A cysteine just after two consecutive prolines, where a loop runs into a helix, is the most distinctive residue of this site on a putative glutaredoxin protein. The binder is a nanobody. Every structure here is computed, and the effect of each substitution is judged from how a prediction model scores the interface, not from measurement.

Target sequence: MGIHVLVRTTPPCGYCVKTKALLDMKGLAYTTEDHETPERVEAFKNAGHRSFPRVFIDDELIGGFDELQAHLQDKSSGDDDF

Starting nanobody: QVQLVESGGGLVQAGGSLRLSCAASGFTSSIDGIAWFRRAPGKEREFVAAIFLELGVTFYTDSVKGRFTISRDHAKNTVSLQMNSLRPEDTAVYYCAADRDGNYGYEDYAYWGQGTRVTVSA

The two are predicted to dock like this:
């Protein structure tokens, strides 16, 4: 399971902080991409993202903190189709 | 109306200490993120330290780690910045800022105080 999180670190973002804390508490490995400059934040907006953090699992965007928390509570699978 | 008021600035010699305070009032929702920024003469505003009250976690820019401590006062709606081992490079106007709903991603901090001046002489 590859977890990658787009975060804002300067100034720090509270939901980014909560997301890292949740992943750390669950013992899950993750990588981050820090958005520290106006240029990087503008690129983030131009890609259509509207908030930090953005959480990807196996290259699939699942959302922010609330969506990650719900995803992890779905046990071993998020494969259920509707 | 939302108000942030800084206090505690002043003149101090290098190696000395100051304690800044930020008092917040007038918020219609809970404040979670409170931060200190500073603007040195001829420079842009830079992040110094932040505290997120719900988790109790703190952050510091690298140049102040180990010297500055951000904390909350449980008796009041105040956040303080204890500044130890001050250097002339810490000379700046220090601003308290608060996050609008505790950090909606790419937006900057929405509420700002008027600033308190800190001067550190060699």
């Amino acid at each position: 399971m590859g977890i990658h999180v787009l975060v804002r670190t300067t100034p720090p973002c509270g939901y980014c902080v909560k997301t890292k804390a949740l992943l750390d508490m669950k013992g899950l490995a993750y990588t981050t991409e820090d958005h520290e400059t106006p240029e990087r934040v503008e690129a983030f907006k131009n890609a259509g993202h509207r908030s930090f953090p953005r959480v990807f699992i196996d290259d699939e965007l699942i959302g922010g903190f609330d969506e990650l928390q719900a995803h992890l509570q779905d046990k071993s699978s998020g494969d259920d189709d509707f | 109306q939302v108000q942030l008021v800084e206090s505690g600035g002043g003149l101090v010699q290098a190696g000395g200490s100051l304690r800044l305070s930020c008092a917040a009032s007038g918020f219609t929702s809970s404040i979670d993120g409170i931060a200190w920024f500073r603007r040195a003469p001829g420079k842009e505003r830079e992040f110094v330290a932040a505290i997120f009250l719900e988790l109790g976690v703190t952050f510091y820019t690298d140049s102040v780690k180990g010297r500055f401590t951000i904390s909350r006062d449980h008796a009041k709606n105040t956040v303080s910045l204890q500044m130890n081992s001050l250097r002339p490079e810490d000379t700046a106007v220090y601003y308290c800022a608060a996050d609008r709903d505790g950090n909606y991603g790419y937006e900057d901090y929405a509420y700002w105080g008027q600033g308190t001046r800190v001067t550190v002489s060699a």

Residues are numbered sequentially along each chain, not by an antibody scheme. The target's cysteine is C13, preceded by P11 and P12 and followed by a helix bearing G14, Y15, V17 and K18. Target F44, K45, R50 and F52 form a second patch. Each design is made from the best so far, called the baseline, and compared with it.

## Design 1: F52L

The CDR2 substitution F52L is inferior to the starting design by the score. The binder's phenylalanine lies against target P12, C13, G14 and V17, whereas with leucine the model cannot place the nanobody reliably. A flat ring probably covers this junction of loop and helix better than a branched side chain does.

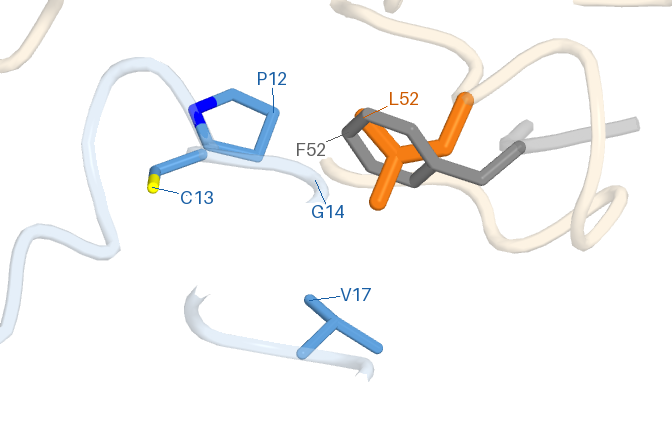
F52L beside target P12, C13, G14 and V17, with the old side chain gray, the new one orange and target residues blue. Dashes in these pictures mark polar contacts in a single prediction; the text goes by what most predictions agree on, which may be fewer bonds.

## Design 2: D32M

D32M, in CDR1, scores as superior and becomes the baseline. Aspartate has no consistent partner, but methionine rests on target G14, Y15 and K18, where a flexible nonpolar chain can plausibly follow the helix surface. Elsewhere, binder D99 gains a hydrogen bond to the target's G14 backbone, while binder Y106 leaves target V41.

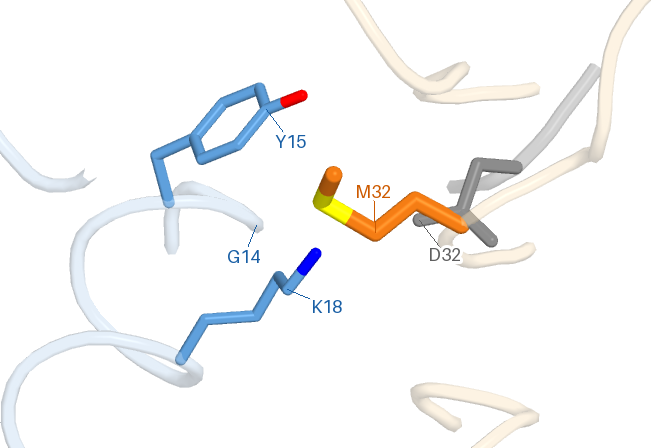
D32M near target G14, Y15 and K18.

## Design 3: F52M

With F52M the score is inferior, so phenylalanine stays. Of the four target residues under the ring, methionine keeps only P12. Binder A50 now also meets that proline, but binder D101 loses its hydrogen bond to target Y15. Hydrophobicity alone seems insufficient here.

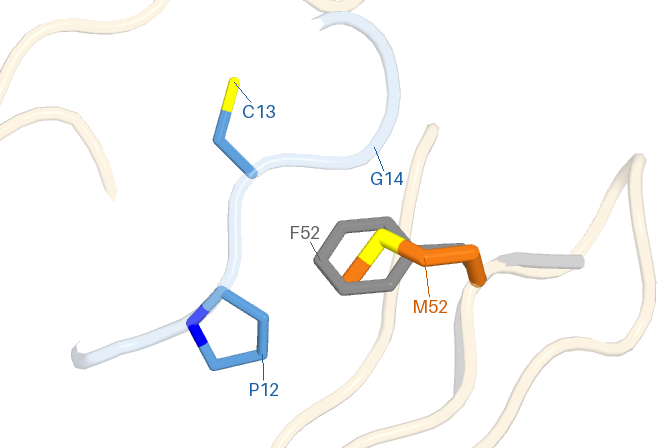
F52M with target P12, C13 and G14, the old binder laid onto the new pose.

## Design 4: D108P

The score ranks D108P, in CDR3, superior, and it is carried forward. Aspartate only grazes target R8 and P11, while proline sits against target C13. Binder G105 gains a backbone-to-backbone hydrogen bond with target F52, and binder E107 a salt bridge with target R8, although binder M32 slips off target K18. Proline restricts the backbone, and may thereby hold its neighbours in a shape that suits the site.

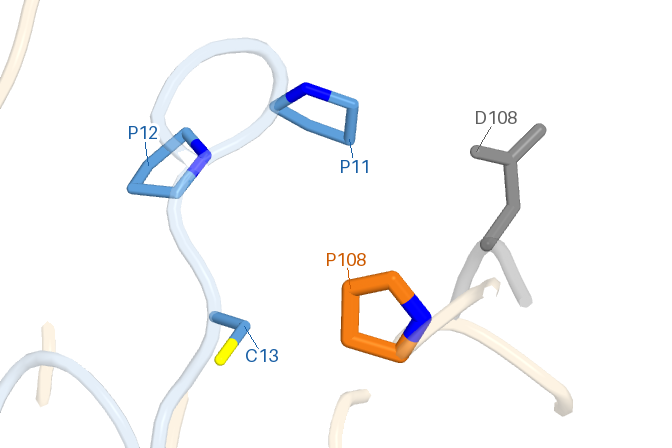
D108P with target P11, P12 and C13, the old binder superimposed on the new pose.

## Design 5: D99S and Y109H

Together, the CDR3 substitutions D99S and Y109H are far inferior by the score, and neither is kept. In the baseline, binder D99 hydrogen-bonds to the target's G14 backbone, while binder Y109 leans on target P11 and bonds to the P12 backbone. The variant has no dependable pose, and this comparison cannot divide the blame between the substitutions.

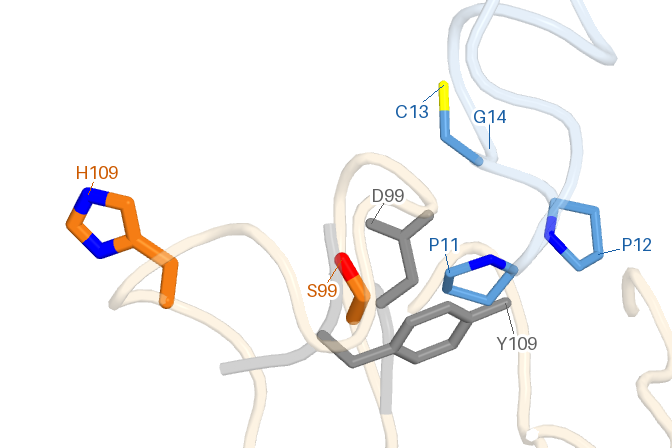
D99S and Y109H with target P11 through G14, the variant laid onto the earlier pose.

## Design 6: D101Y

D101Y, in CDR3, earns a superior score and joins the baseline. The position trades a hydrogen bond to target Y15 for packing against target K18, which also regains its salt bridge with binder E54. A lysine offers both a hydrocarbon stem and a charged tip, and the binder probably benefits from engaging both.

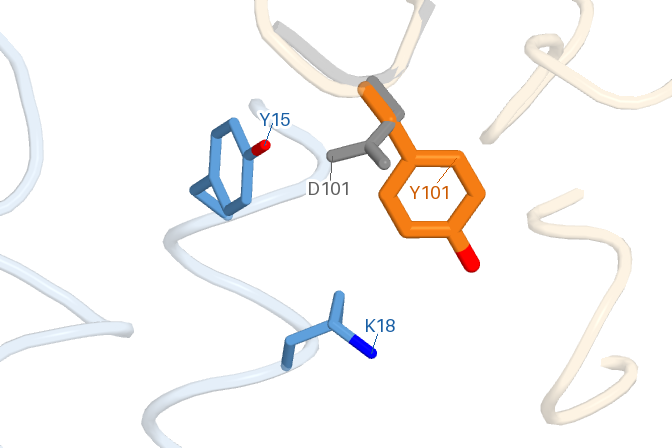
D101Y beside target Y15 and K18.

## Design 7: Y106P

The CDR3 substitution Y106P proves inferior by the score and is dropped. Proline preserves a backbone hydrogen bond to target R8 and contact with target K45 and R50, and adds target F52. However, it gives up target F44 and tyrosine's bond to the target's H49 backbone. Neighbouring binder G105 also loses its backbone bond, suggesting that proline distorts this stretch.

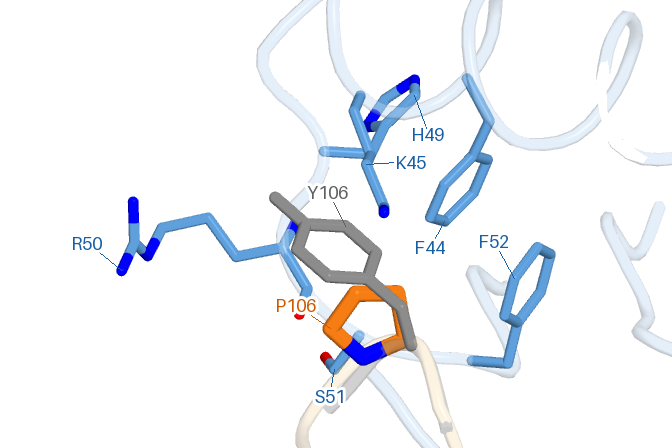
Y106P among target F44, K45, H49, R50 and F52.

## Design 8: Y101W

Y101W is inferior by the score, leaving tyrosine in place. Tryptophan forfeits the contact with target K18 and merely brushes target Y15. The larger ring apparently cannot settle where tyrosine does.

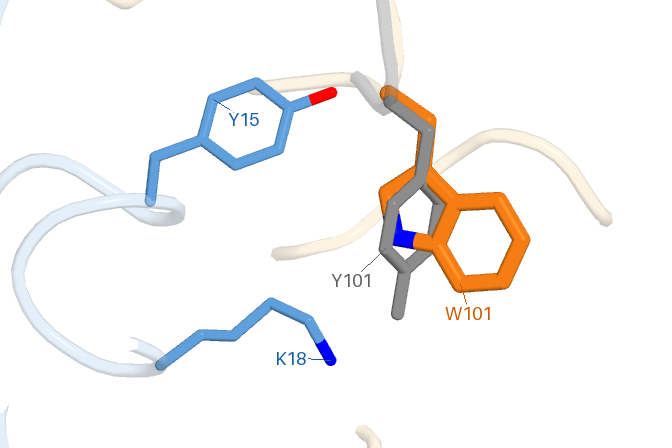
Y101W near target Y15 and K18.

## Design 9: Y109D

A far inferior score rules out Y109D. Tyrosine covers target P11 and hydrogen-bonds to the P12 backbone; with aspartate, the nanobody's placement becomes uncertain. Aromatic rings pair well with proline, and a short, charged side chain probably replaces neither the ring's surface nor the hydroxyl's hydrogen bond.

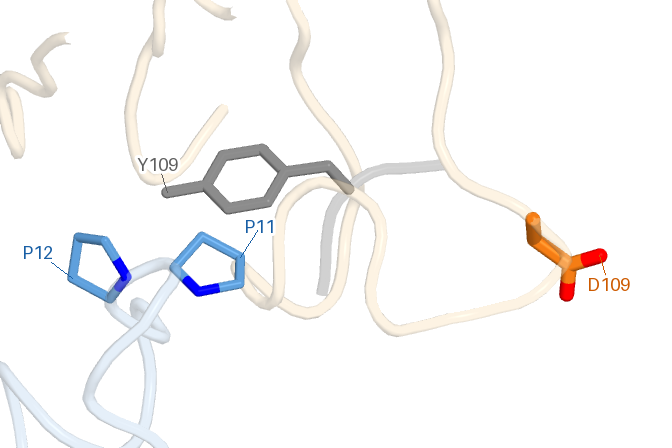
Y109D with target P11 and P12, the variant superimposed on the earlier pose.

## Design 10: F52L

On the present baseline, F52L scores as far inferior and is discarded. This time there is a pose to inspect: leucine retains target G14 and V17 but loses P12 and C13. This supports the idea that the ring serves to span loop and helix.

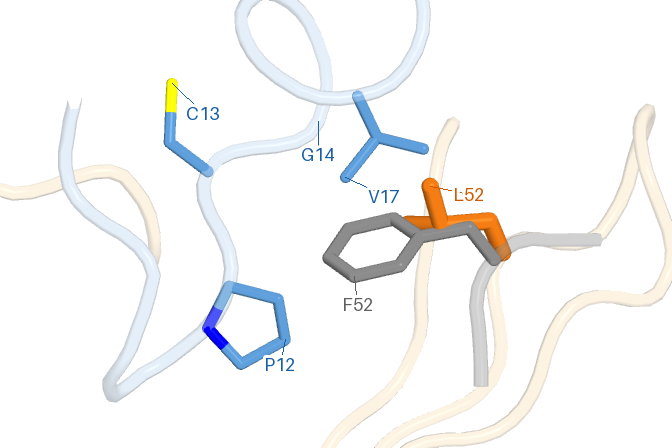
F52L against target P12, C13, G14 and V17.

## Design 11: M32V

M32V is greatly inferior by the score, so methionine remains. Where methionine touches target G14 and Y15, valine meets only G14. Its short, branched side chain seems to lack the reach.

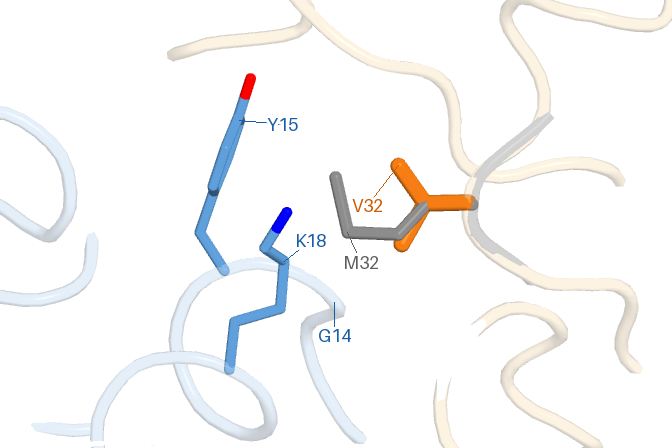
M32V beside target G14, Y15 and K18.

## Design 12: M32W

The score for M32W is also far inferior, and the baseline stands. Tryptophan keeps target G14 and Y15 and adds K18, but binder Y101 loses its own contact with that lysine. The bulky ring may crowd out a useful neighbour.

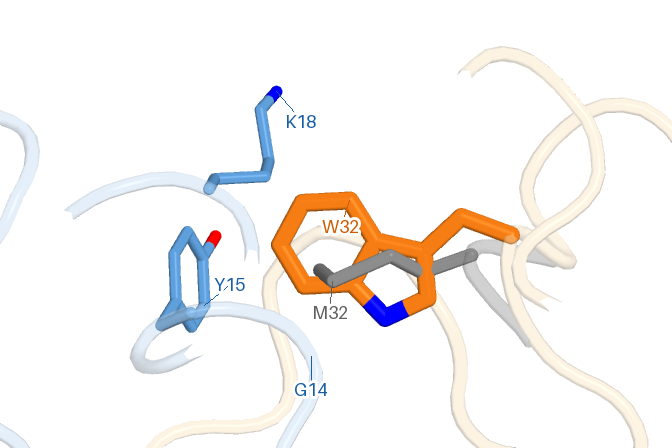
M32W facing target G14, Y15 and K18.

## Design 13: A50G

A50G, in CDR2, comes out far inferior by the score and is set aside. Alanine only skims target P12, and glycine makes no lasting contact, which hardly explains so large an effect. Losing the methyl group might loosen the nanobody's own structure.

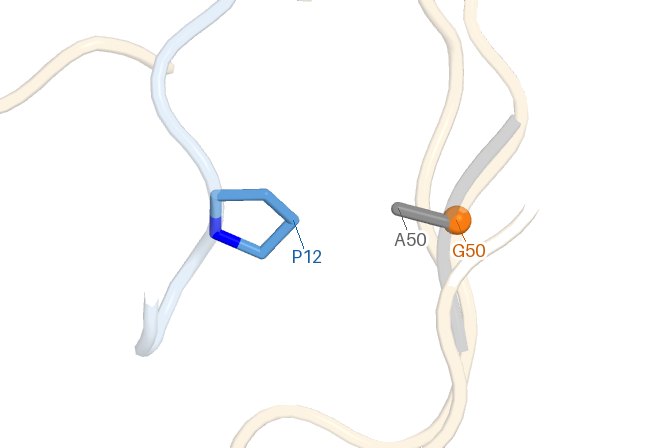
A50G next to target P12.

## Design 14: Y106V

Y106V is superior by the score and gives a new baseline. Valine loses the hydrogen bond to the target's H49 backbone, but keeps the backbone bond to target R8 and packing with target F44, K45 and R50, while adding target F52. Unlike tyrosine or proline, it touches both target phenylalanines, a likely reason for its advantage.

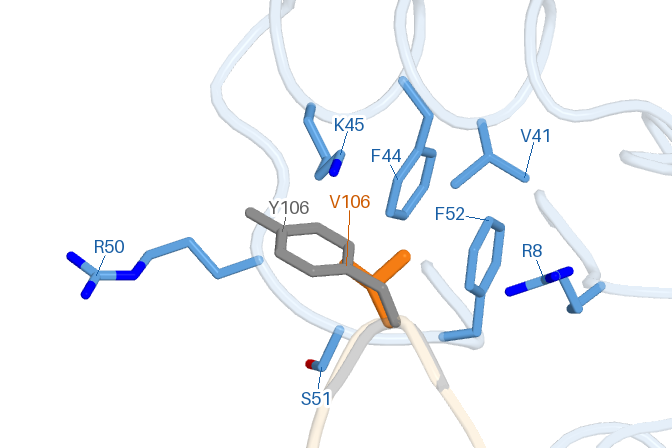
Y106V among target R8, F44, K45, R50 and F52.

## Design 15: R100L and N103V

Combining R100L and N103V in CDR3 yields a superior score, and both are kept. Each position has only glancing contact with target Y15, before and after. The contacts do not explain the gain, and neither substitution can be credited alone.

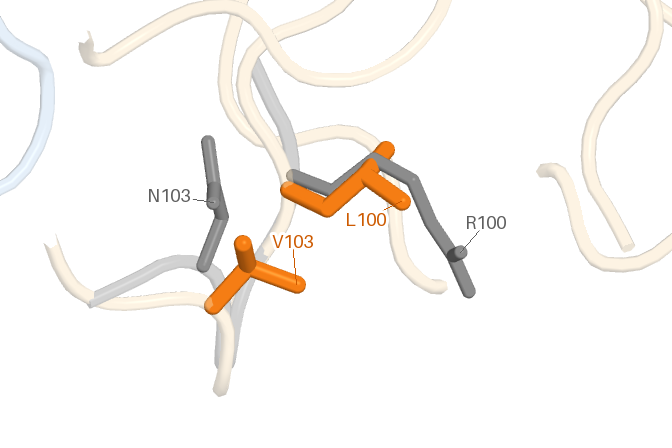
R100L and N103V, with no target residue near enough to be drawn.

## Design 16: F52N

By the score, F52N is inferior, and it is not adopted. Asparagine keeps target V17 but loses P12, C13 and G14. New contacts from binder F47 to target T10 and binder A50 to target P12 apparently do not make up for the missing ring.

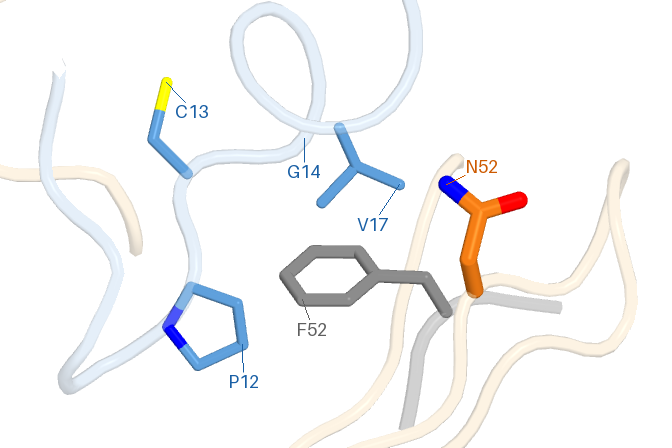
F52N beside target P12, C13, G14 and V17.

## Design 17: V106Y

The reversal V106Y scores as inferior, so valine stays. Tyrosine recovers its bond to target H49 but gives up valine's packing with target F52 and backbone pairing with target R50. Binder P108 also leaves target P11, while binder A50 gains target P12. The compact side chain again seems to seat the loop better.

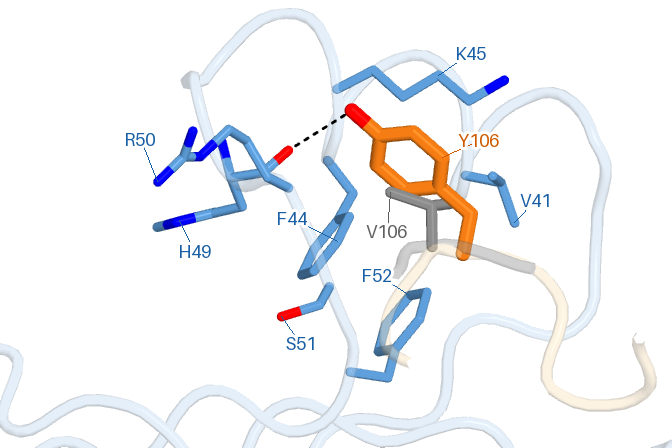
V106Y among target F44, K45, H49, R50 and F52.

## What the predictions favor

Design 15 is the best overall, far superior to the start by the score, with a confidently predicted interface. It carries D32M, R100L, D101Y, N103V, Y106V and D108P.

Final nanobody: QVQLVESGGGLVQAGGSLRLSCAASGFTSSIMGIAWFRRAPGKEREFVAAIFLELGVTFYTDSVKGRFTISRDHAKNTVSLQMNSLRPEDTAVYYCAADLYGVYGVEPYAYWGQGTRVTVSA

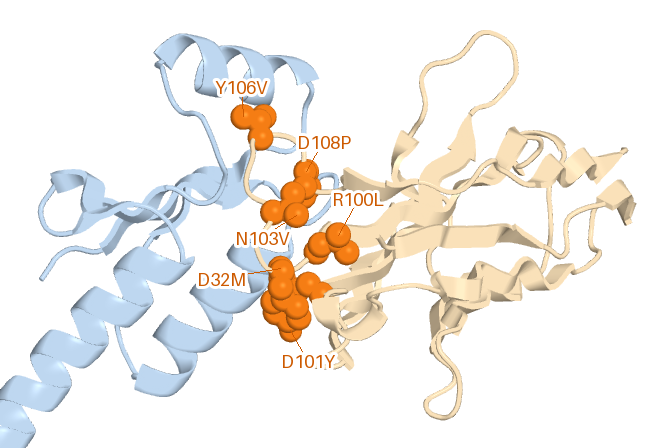
The final complex, with the target pale blue, the binder pale orange and side chains that differ from the start as orange spheres.

Around the target's prolines and cysteine, the predictions favor aromatic cover, especially from binder F52 and Y109, alongside proline at 108 and alanine at 50. Framework F37, F47 and F59 also lie against the prolines, though their importance is untested. Along the target helix, the preferred binder residues are a slender, flexible methionine at 32 and tyrosine at 101, with D99 and E54 supplying polar contacts. At the second patch, valine is favored at binder 106, flanked by the backbone hydrogen bond of G105 and the salt bridge of E107. Binder L100 and V103 are supported only as a pair.

The predictions argue against removing the binder's ring at 52 or its tyrosine at 109, shortening or enlarging the side chain at 32, and placing glycine at 50, tryptophan at 101 or proline at 106. They favor side chains shaped to the local surface over added bulk.